# An antibody Fv against the FGD2 PH domain

The binder covers a stretch of strands and adjoining loops on the PH domain of mouse FYVE, RhoGEF and PH domain-containing protein 2 (FGD2). This surface mixes hydrophobic patches with many arginines and a few acidic residues.

Target sequence: TLLREGPVLKISFRRSDPMERYLVLFNNMLLYCVPRVLQVGAQFQVRTRIDVAGMKVRELTDAEFPHSFLVSGKQRTLELQARSRDEMVSWMQACQAAID

Starting Fv: VH: QVQLQESGPGLVKPSETLSLTCSVSGAEIWLFFPIWIRQPAGKGLEWIGRFHVGRKPEYNPSLRSRVTMSVDTSKNQFSLKLTSVTAADTAVYYCARNFSFDEDTSVIAYWGQGTLVTVSS VL: DIQMTQSPATLSASVGDRVSITCRASQSISSYLAWYQQKPGKAPKLLIYKASSLLSGVPSRFSGSGSGSEFTLTISSLQPDDFAIYYCQQNYSLPLTFGQGTKVEIK

Folding the sequences together gives this model.
């Protein structure tokens, strides 16, 4: 069941560059997607699938960038930034609901 | 389709402030770095700086004391101000944005068409 | 600041020629190097990123190689559309810097 989807920023570890990414959250997994091409229409390719089983989510209050949150799972840990605090809270709530 | 378009006065008097705006369509500005680059006639390219909403701007040290970049997310626009201009600031000014195809890099991928700004009495 | 030096400054060639442009960085930049093409009156166009990755839609006659501090852009068979100025750009550290350009012109 699709619970939420939308763009987020991934923070690059080397230079802290924001990188456009797309998340798709289902009741059992979170898909982390990257853009494929510059051309017409955003096309996204799944880069990582994180199982909701064992997934954790928390706000990064001391992060260098605002509206940052962490999604940790068995496959990967992602440091992400949302458009706004409201969007961050909404993502975190959706992730927590899928976990519960 | 992502498009960037520069606008602003083509002529600026010495010692005044150069002011440019980049209008963005086809992409939401919070998802990328707004970037300004300039090119004097018949010369190479100079990166002026980049900005992201909610982050400290990063400017070329050679211009940092005179440069301010800003973003208006409601209009999906970003702007450049360069103060105390001289003839050396005459150039084509490009706005641009980054794009990332991998996990560790982003590149300057989309460019506006450029706008000539001449500094002259 | 990382200095980027291109050679040659001007390259005269005929359609069909194989041409190469060299870009040298003043320190190692790993593979964080992009190549751009610029035609008169136009903005630069990205050709290659991360030293050797060809952007979708760029003709396969373009290729990039190198790592560390020395990089090469090669056009395997020059076409009329390829007469332009080419710039390398390091994407390793701020400020981002460009080479001074190489003009590829008709012999």
């Amino acid at each position: 069941t699709l619970l939420r989807e939308g763009p987020v920023l991934k923070i690059s570890f080397r230079r802290s560059d924001p990188m456009e990414r797309y998340l798709v959250l289902f009741n059992n997994m979170l898909l982390y997607c990257v853009p494929r091409v510059l051309q017409v229409g955003a096309q996204f390719q799944v880069r990582t699938r994180i199982d909701v089983a064992g997934m954790k989510v928390r706000e990064l209050t001391d992060a260098e960038f605002p509206h940052s949150f962490l999604v940790s799972g068995k496959q990967r840990t992602l440091e992400l930034q949302a458009r706004s605090r409201d969007e961050m809270v909404s993502w975190m709530q959706a992730c927590q609901a899928a976990i519960d | 389709q992502v498009q960037l378009q520069e606008s602003g006065p083509g002529l600026v008097k010495p010692s005044e402030t150069l002011s440019l705006t980049c209008s963005v369509s086809g992409a939401e500005i919070w998802l990328f770095f707004p970037i300004w680059i300039r090119q004097p006639a018949g010369k190479g390219l100079e990166w002026i700086g980049r900005f992201h909403v909610g982050r400290k701007p990063e400017y070329n040290p050679s211009l940092r004391s005179r440069v301010t970049m800003s973003v208006d997310t409601s209009k999906n626009q970003f702007s450049l101000k360069l103060t105390s201009v001289t003839a050396a600031d005459t150039a084509v000014y490009y706005c641009a944005r980054n794009f990332s195809f991998d996990e560790d890099t982003s590149v300057i991928a989309y460019w506006g068409q450029g706008t000539l700004v001449t500094v002259s009495s | 600041d990382i200095q980027m030096t291109q050679s040659p400054a001007t390259l005269s060639a005929s359609v069909g020629d194989r041409v190469s442009i060299t870009c040298r960085a003043s320190q190692s930049i790993s593979s964080y190097l992009a190549w751009y093409q610029q035609k008169p009156g136009k903005a630069p166009k990205l050709l290659i990123y991360k030293a050797s990755s060809l952007l979708s839609g760029v003709p396969s006659r373009f290729s990039g190689s190198g790592s560390g501090s020395e990089f090469t852009l090669t056009i395997s068979s020059l076409q009329p559309d390829d007469f332009a100025i080419y710039y390398c750009q390091q994407n390793y550290s701020l400020p981002l810097t460009f080479g001074q350009g190489t003009k590829v012109e008709i012999k």

Numbering is sequential along each chain. Binder residues are marked heavy or light, and unmarked residues are the target's. Computation, not experiment, underlies every structure and every effect on binding. Each variant is built on the template, the best design so far.

## 1. Heavy K56R

Heavy K56, in CDR-H2, makes no lasting contact with the target. In terms of predicted binding, heavy K56R is on par with the template and is not kept. Arginine finds no partner either.

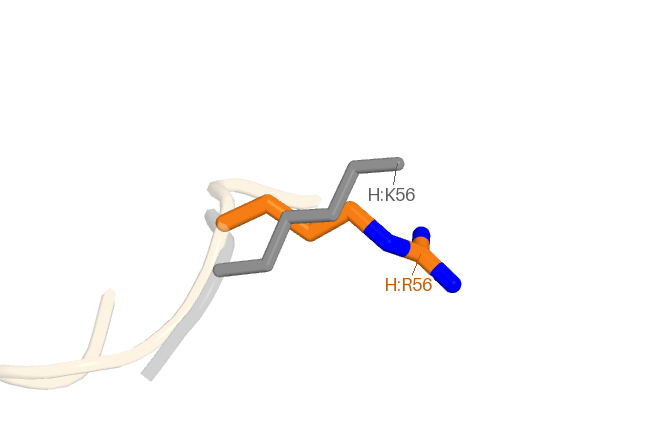
Heavy K56R, old side chain gray and new orange, with no target residue (otherwise blue) near enough to draw. These views use one predicted model apiece and draw its polar contacts as dashes; the text follows the consensus of the predictions, so the two can differ.

## 2. Light Y32I

Light Y32, in CDR-L1, rests against R14. Grafting light Y32I onto the template leaves its modelled grip about unchanged, and tyrosine stays. Isoleucine loses R14 while heavy E103 gains a salt bridge to K10, which may compensate.

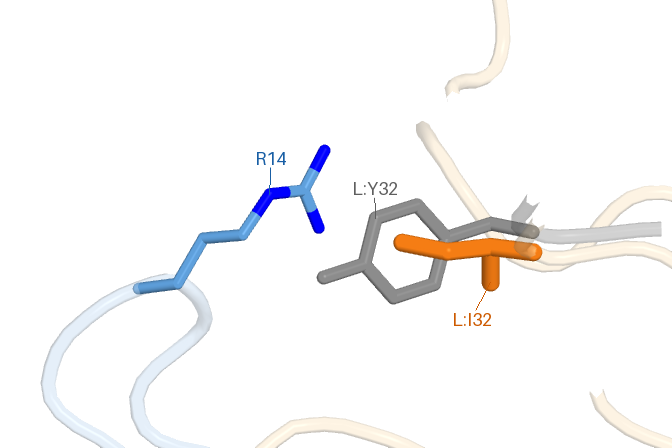
Light Y32I beside target R14.

## 3. Heavy R55Y and F99R

Heavy R55 touches P18 and F65 and hydrogen-bonds to Q81; heavy F99 covers P35 and V37. Should the binder carry both substitutions, its predicted affinity falls sharply, so neither is kept. No reliable bound structure emerges. Placing charge on a hydrophobic patch is one possible cause.

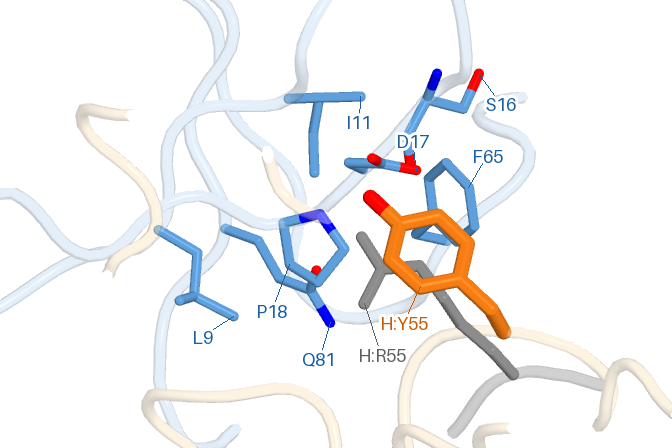
Heavy R55Y overlaid on the template's pose, near target P18, F65 and Q81.

## 4. Heavy L31S, F33L, R97L and Y110W

Heavy L31 contacts P7, L9 and E20, and heavy F33 contacts D17 and P18. Heavy R97 salt-bridges E20, while heavy Y110 grazes L38. Once these substitutions are in, computed affinity is much lower, and the template stands. The pose becomes uncertain, perhaps because nonpolar packing and a charge pair are removed together.

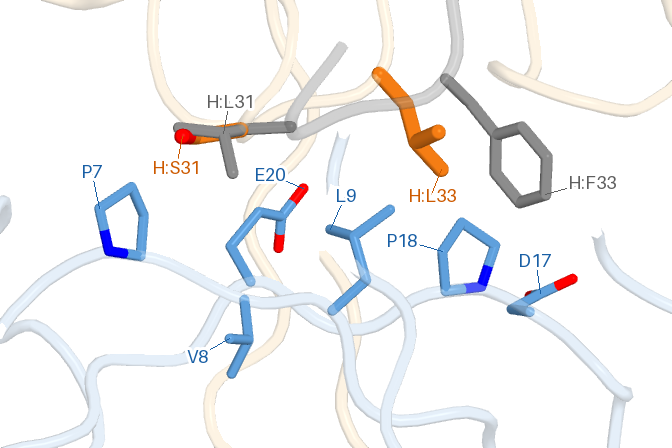
Heavy L31S and F33L with target P7, L9, D17, P18 and E20.

## 5. Heavy F33Y

Heavy F33, in CDR-H1, lies against D17 and P18. For heavy F33Y, the binding prediction is parity with the template, which stays. Tyrosine preserves both contacts, suggesting that the ring does the work.

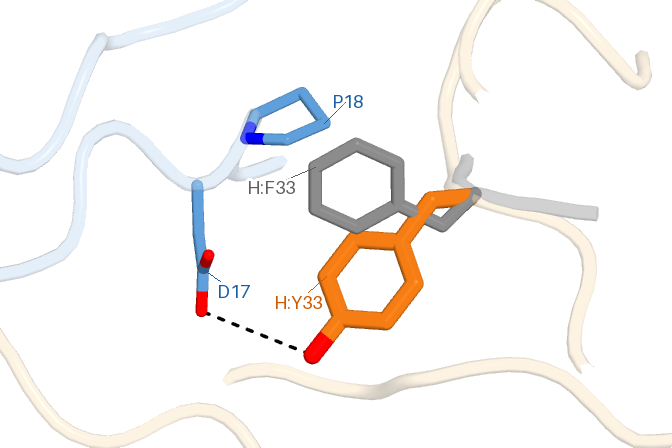
Heavy F33Y with target D17 and P18.

## 6. Heavy S100D and F101I

In CDR-H3, heavy S100 touches M19 and hydrogen-bonds to R21, while heavy F101 meets V37. In predicted binding, the substitutions make the binder superior to the template, and both carry forward.

Aspartate keeps M19 and hydrogen-bonds to the E20 backbone, and isoleucine still reaches V37. Heavy H52 gains L9, although heavy D102 and S106 lose hydrogen bonds. Negative charge near R21 may help, but neither substitution is tested alone.

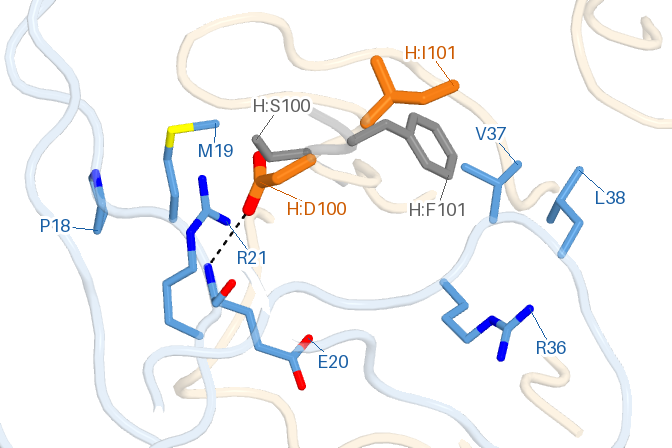
Heavy S100D and F101I with target M19, E20, R21 and V37.

## 7. Heavy L31W

Heavy L31 now sits against P7 and E20. Grafting on heavy L31W greatly loosens the modelled grip, so leucine stays. Tryptophan adds V8 and L9, but heavy W30 loses P7, heavy H52 loses L9 and heavy E103 loses its R21 salt bridge. The large ring probably displaces its neighbours.

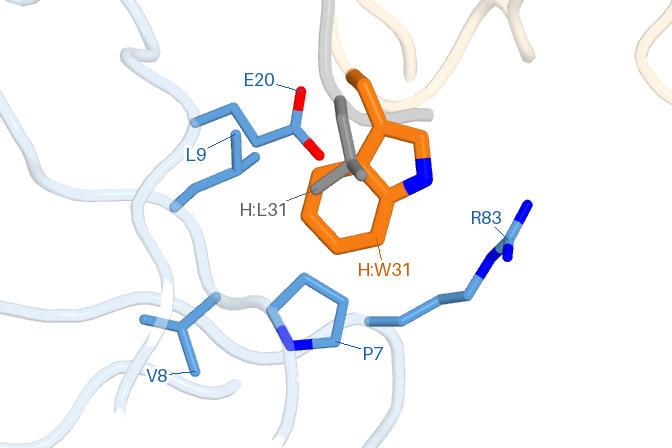
Heavy L31W with target P7, V8, L9 and E20.

## 8. Heavy R55M and light Y32W

Heavy R55 engages P18, F65 and Q81, and light Y32 leans on R14. Should the binder carry this pair, expected affinity drops steeply, and the template remains. Methionine retains the nonpolar contacts without the hydrogen bond, and tryptophan leaves R14. Since losing R14 was tolerated earlier, arginine's missing polar tip or tryptophan's bulk seems the likelier cause.

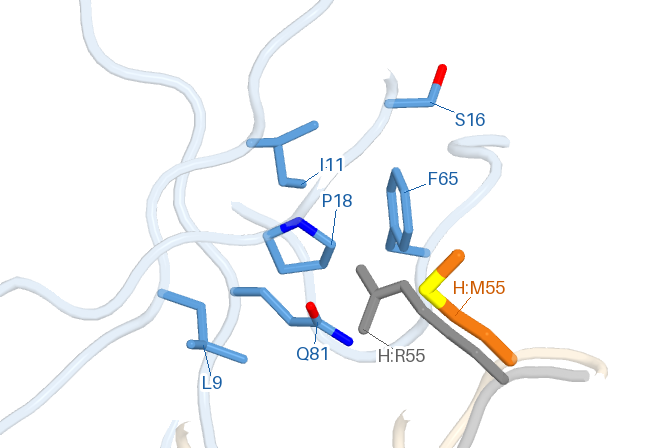
Heavy R55M with target P18, F65 and Q81.

## 9. Heavy L31K and A109K, light Y92D and S93Q

Heavy L31 touches P7 and E20, and the light Y92 backbone hydrogen-bonds to R14. Heavy A109 skims L38, as light S93 does R15. With these substitutions in, predicted affinity is far lower, and all are dropped. The Fv cannot be placed reliably. Added lysines may suit this arginine-rich surface poorly.

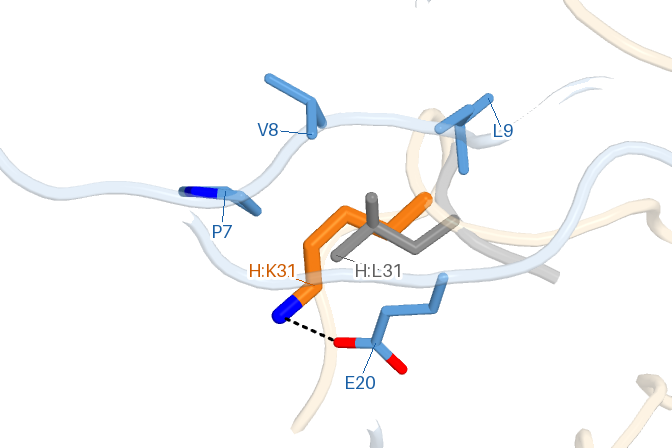
Heavy L31K with target P7, V8, L9 and E20.

## 10. Heavy E103D, D104E and Y110P, light S93N

Heavy E103 salt-bridges R21, R47 and R76, and heavy Y110 now rests on L38. Heavy D104 brushes R14 and M19, and light S93 brushes R15. The binding prediction is a loss relative to the template, which stays. Heavy D103 keeps the salt bridges, while heavy E104 and light N93 remain peripheral. Proline gives up L38 and may strain the loop's base, though its effect is not isolated.

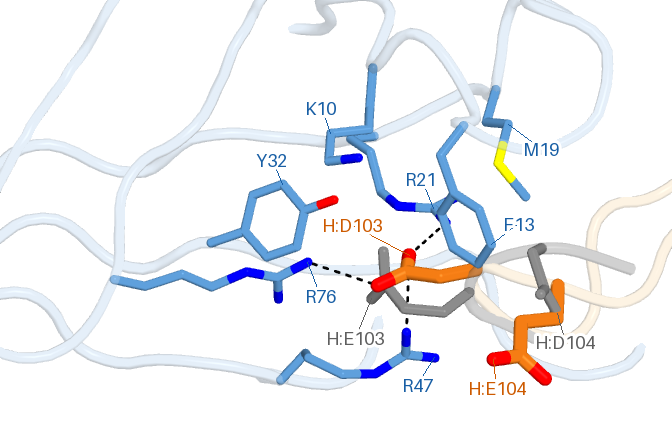
Heavy E103D and D104E with target F13, M19, R21, R47 and R76.

## 11. Light Y32D and L55N

Light Y32 contacts R14, and light L55, in CDR-L2, covers V37 and L38. In modelled binding, this variant is inferior to the template and is set aside. Aspartate forms no stable pair with R14, and asparagine only grazes V37. Lost hydrophobic cover plausibly contributes.

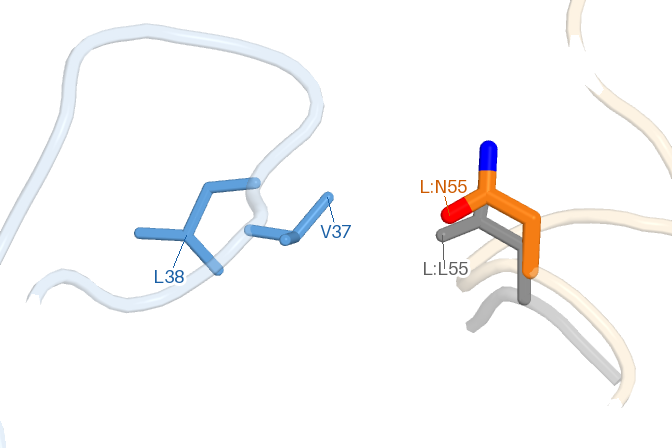
Light L55N with target V37 and L38.

## 12. Heavy L31F

Heavy L31 adjoins P7 and E20. Grafting on heavy L31F loosens the predicted grip severely, and leucine remains. Like tryptophan, phenylalanine reaches V8 and L9 while heavy W30 loses P7 and heavy H52 loses L9. The repetition suggests that aromatic rings crowd this site.

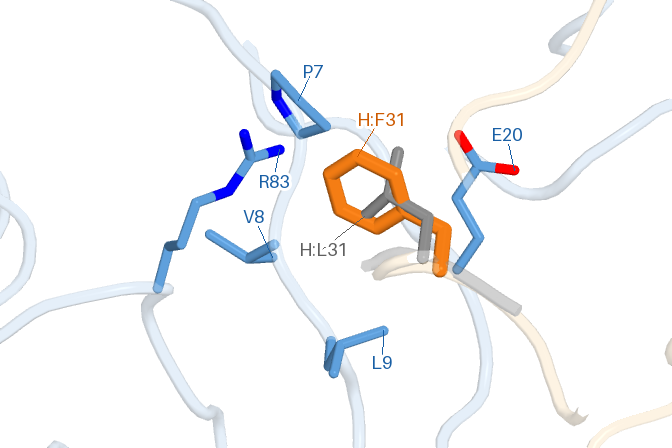
Heavy L31F with target P7, V8, L9 and E20.

## 13. Heavy F33Y and R50Y

Heavy F33 meets D17 and P18; heavy R50 salt-bridges D17 but lies near the like-charged R15. Should the binder carry both tyrosines, computed affinity falls heavily, so neither is adopted. Heavy Y33 keeps its contacts, whereas heavy Y50 scarcely reaches D17. Heavy F33Y alone was neutral on the earlier template, so the lost salt bridge probably outweighs any relief from repulsion.

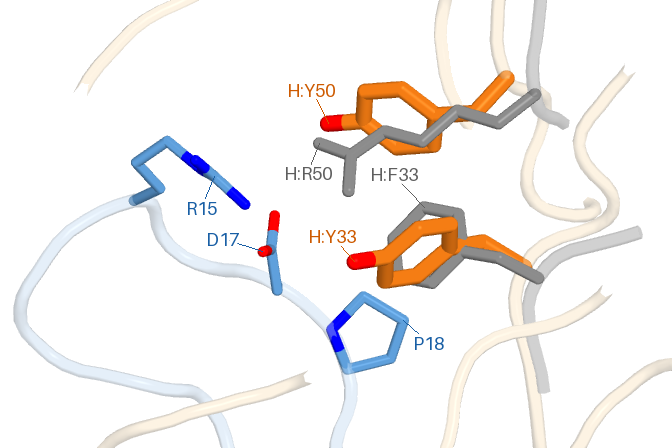
Heavy F33Y and R50Y with target R15, D17 and P18.

## 14. Heavy W30E

Heavy W30, in CDR-H1, spans P7, L9, A82 and R83. Once heavy W30E is in, expected affinity is much lower, and tryptophan stays. No dependable pose results. Glutamate could in principle pair with R83, but apparently cannot replace a broad aromatic face.

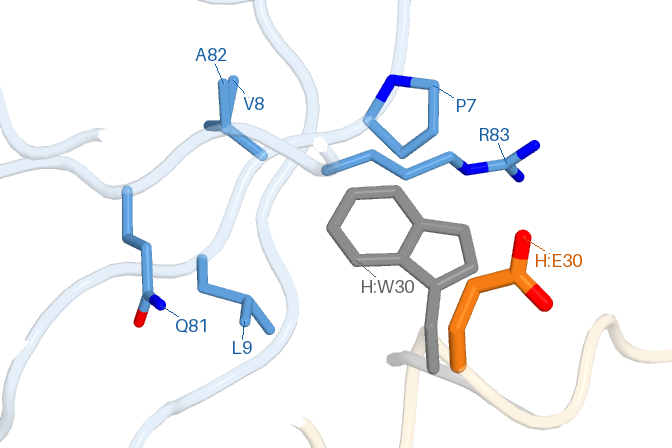
Heavy W30E overlaid on the template's pose, near target P7, L9, A82 and R83.

## 15. Heavy R97G and Y110N, light L55F and L94Y

Heavy R97 pairs with E20, heavy Y110 touches L38, light L55 covers V37 and L38, and light L94 skims R15. The binding prediction is a large loss, and the template holds. The bound arrangement is unresolved. Removing the E20 salt bridge is a suspect shared with variant 4, but both also alter heavy Y110.

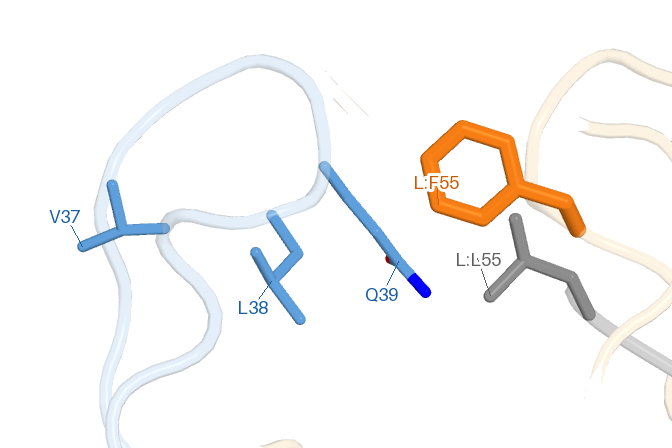
Light L55F with target V37, L38 and Q39.

## 16. Heavy N98T, D100P and E103D, light N91D

Heavy N98 has no persistent target partner, and heavy D100 engages M19 and the E20 backbone. Heavy E103 pairs with R21, R47 and R76, and light N91 hydrogen-bonds to R14 and R15. In predicted binding, this variant is superior to the template and replaces it.

Proline nestles against M19, E20 and P35, while threonine stays out of contact. Heavy D103 salt-bridges R21 and R76, and its backbone hydrogen-bonds to K10 and R21. Light D91 gains a salt bridge to R15. A stiffer loop and better charge pairing may both contribute, though their shares are unknown.

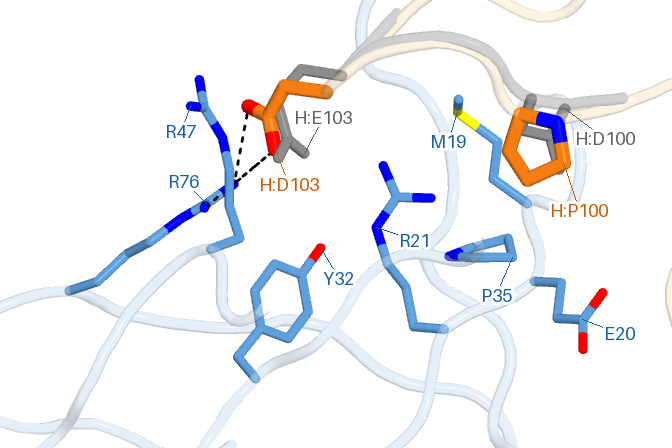
Heavy E103D and D100P with target M19, E20, R21, P35, R47 and R76.

## 17. Heavy P34A

Heavy P34, in CDR-H1, makes no sustained target contact. Grafting on heavy P34A improves the modelled grip, giving a new template. Alanine does not engage the target either, but heavy W30 gains V8 and heavy S106 gains D17, while heavy R55 leaves P18. The benefit seems indirect, perhaps from a freer backbone letting the loops settle.

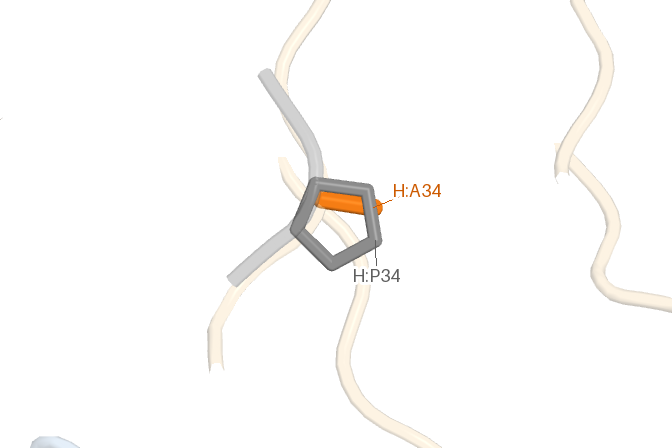
Heavy P34A, with no target residue near enough to draw.

## 18. Heavy W30F

Heavy W30 now covers P7, V8, L9, A82 and R83. Should the binder carry heavy W30F, its predicted affinity falls, so tryptophan is retained. Phenylalanine misses P7 and V8, and heavy L31 loses L9. The smaller ring apparently cannot span the patch.

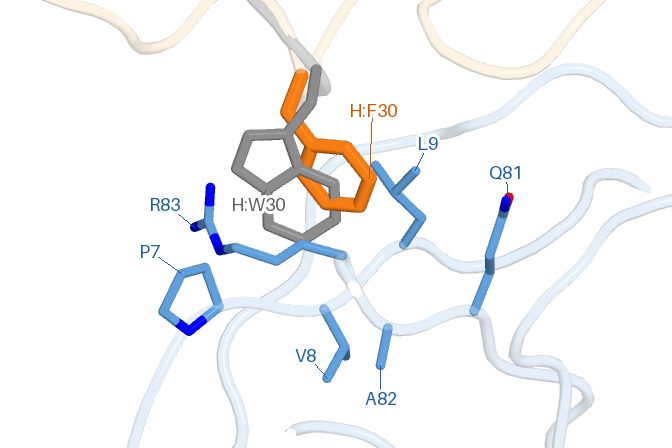
Heavy W30F with target P7, V8, L9, A82 and R83.

## The final design

Variant 17 is the best overall, with predicted binding far better than the start. It carries heavy P34A, N98T, S100P, F101I and E103D, plus light N91D.

Final Fv: VH: QVQLQESGPGLVKPSETLSLTCSVSGAEIWLFFAIWIRQPAGKGLEWIGRFHVGRKPEYNPSLRSRVTMSVDTSKNQFSLKLTSVTAADTAVYYCARTFPIDDDTSVIAYWGQGTLVTVSS VL: DIQMTQSPATLSASVGDRVSITCRASQSISSYLAWYQQKPGKAPKLLIYKASSLLSGVPSRFSGSGSGSEFTLTISSLQPDDFAIYYCQQDYSLPLTFGQGTKVEIK

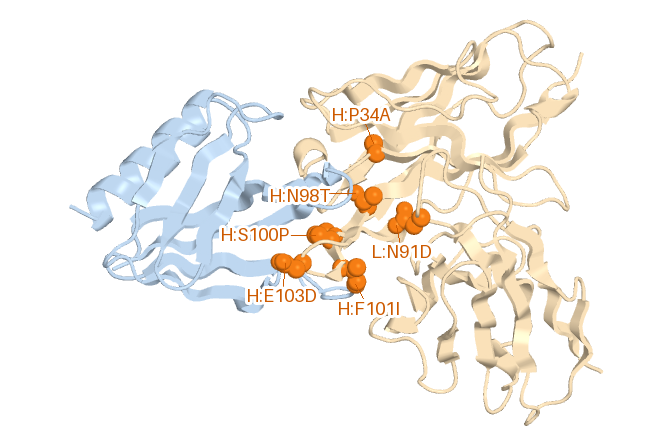
The final complex, target pale blue and binder pale orange, with side chains that differ from the start as orange spheres.

## What this target wants

Around P7 and L9, the predictions favor tryptophan at heavy 30 beside leucine at heavy 31. Along D17 and P18, they favor an aromatic ring at heavy 33 and arginine at heavy 50, with heavy R55 reaching F65. Nonpolar heavy F99, P100 and I101 cover the patch formed by M19, P35 and V37.

Acidic side chains meet the basic regions in the best model: heavy E28 pairs with R83, heavy D103 with R21 and R47, heavy D104 with K10, and light D91 with R15. Away from direct contact, alanine is favored over proline at heavy 34.

The predictions disfavor shrinking heavy W30 or putting an aromatic ring at heavy 31, even though that adds contacts. Replacing heavy R50, R55, R97 or Y110, or light L55, also looks risky, although that evidence comes only from combined substitutions.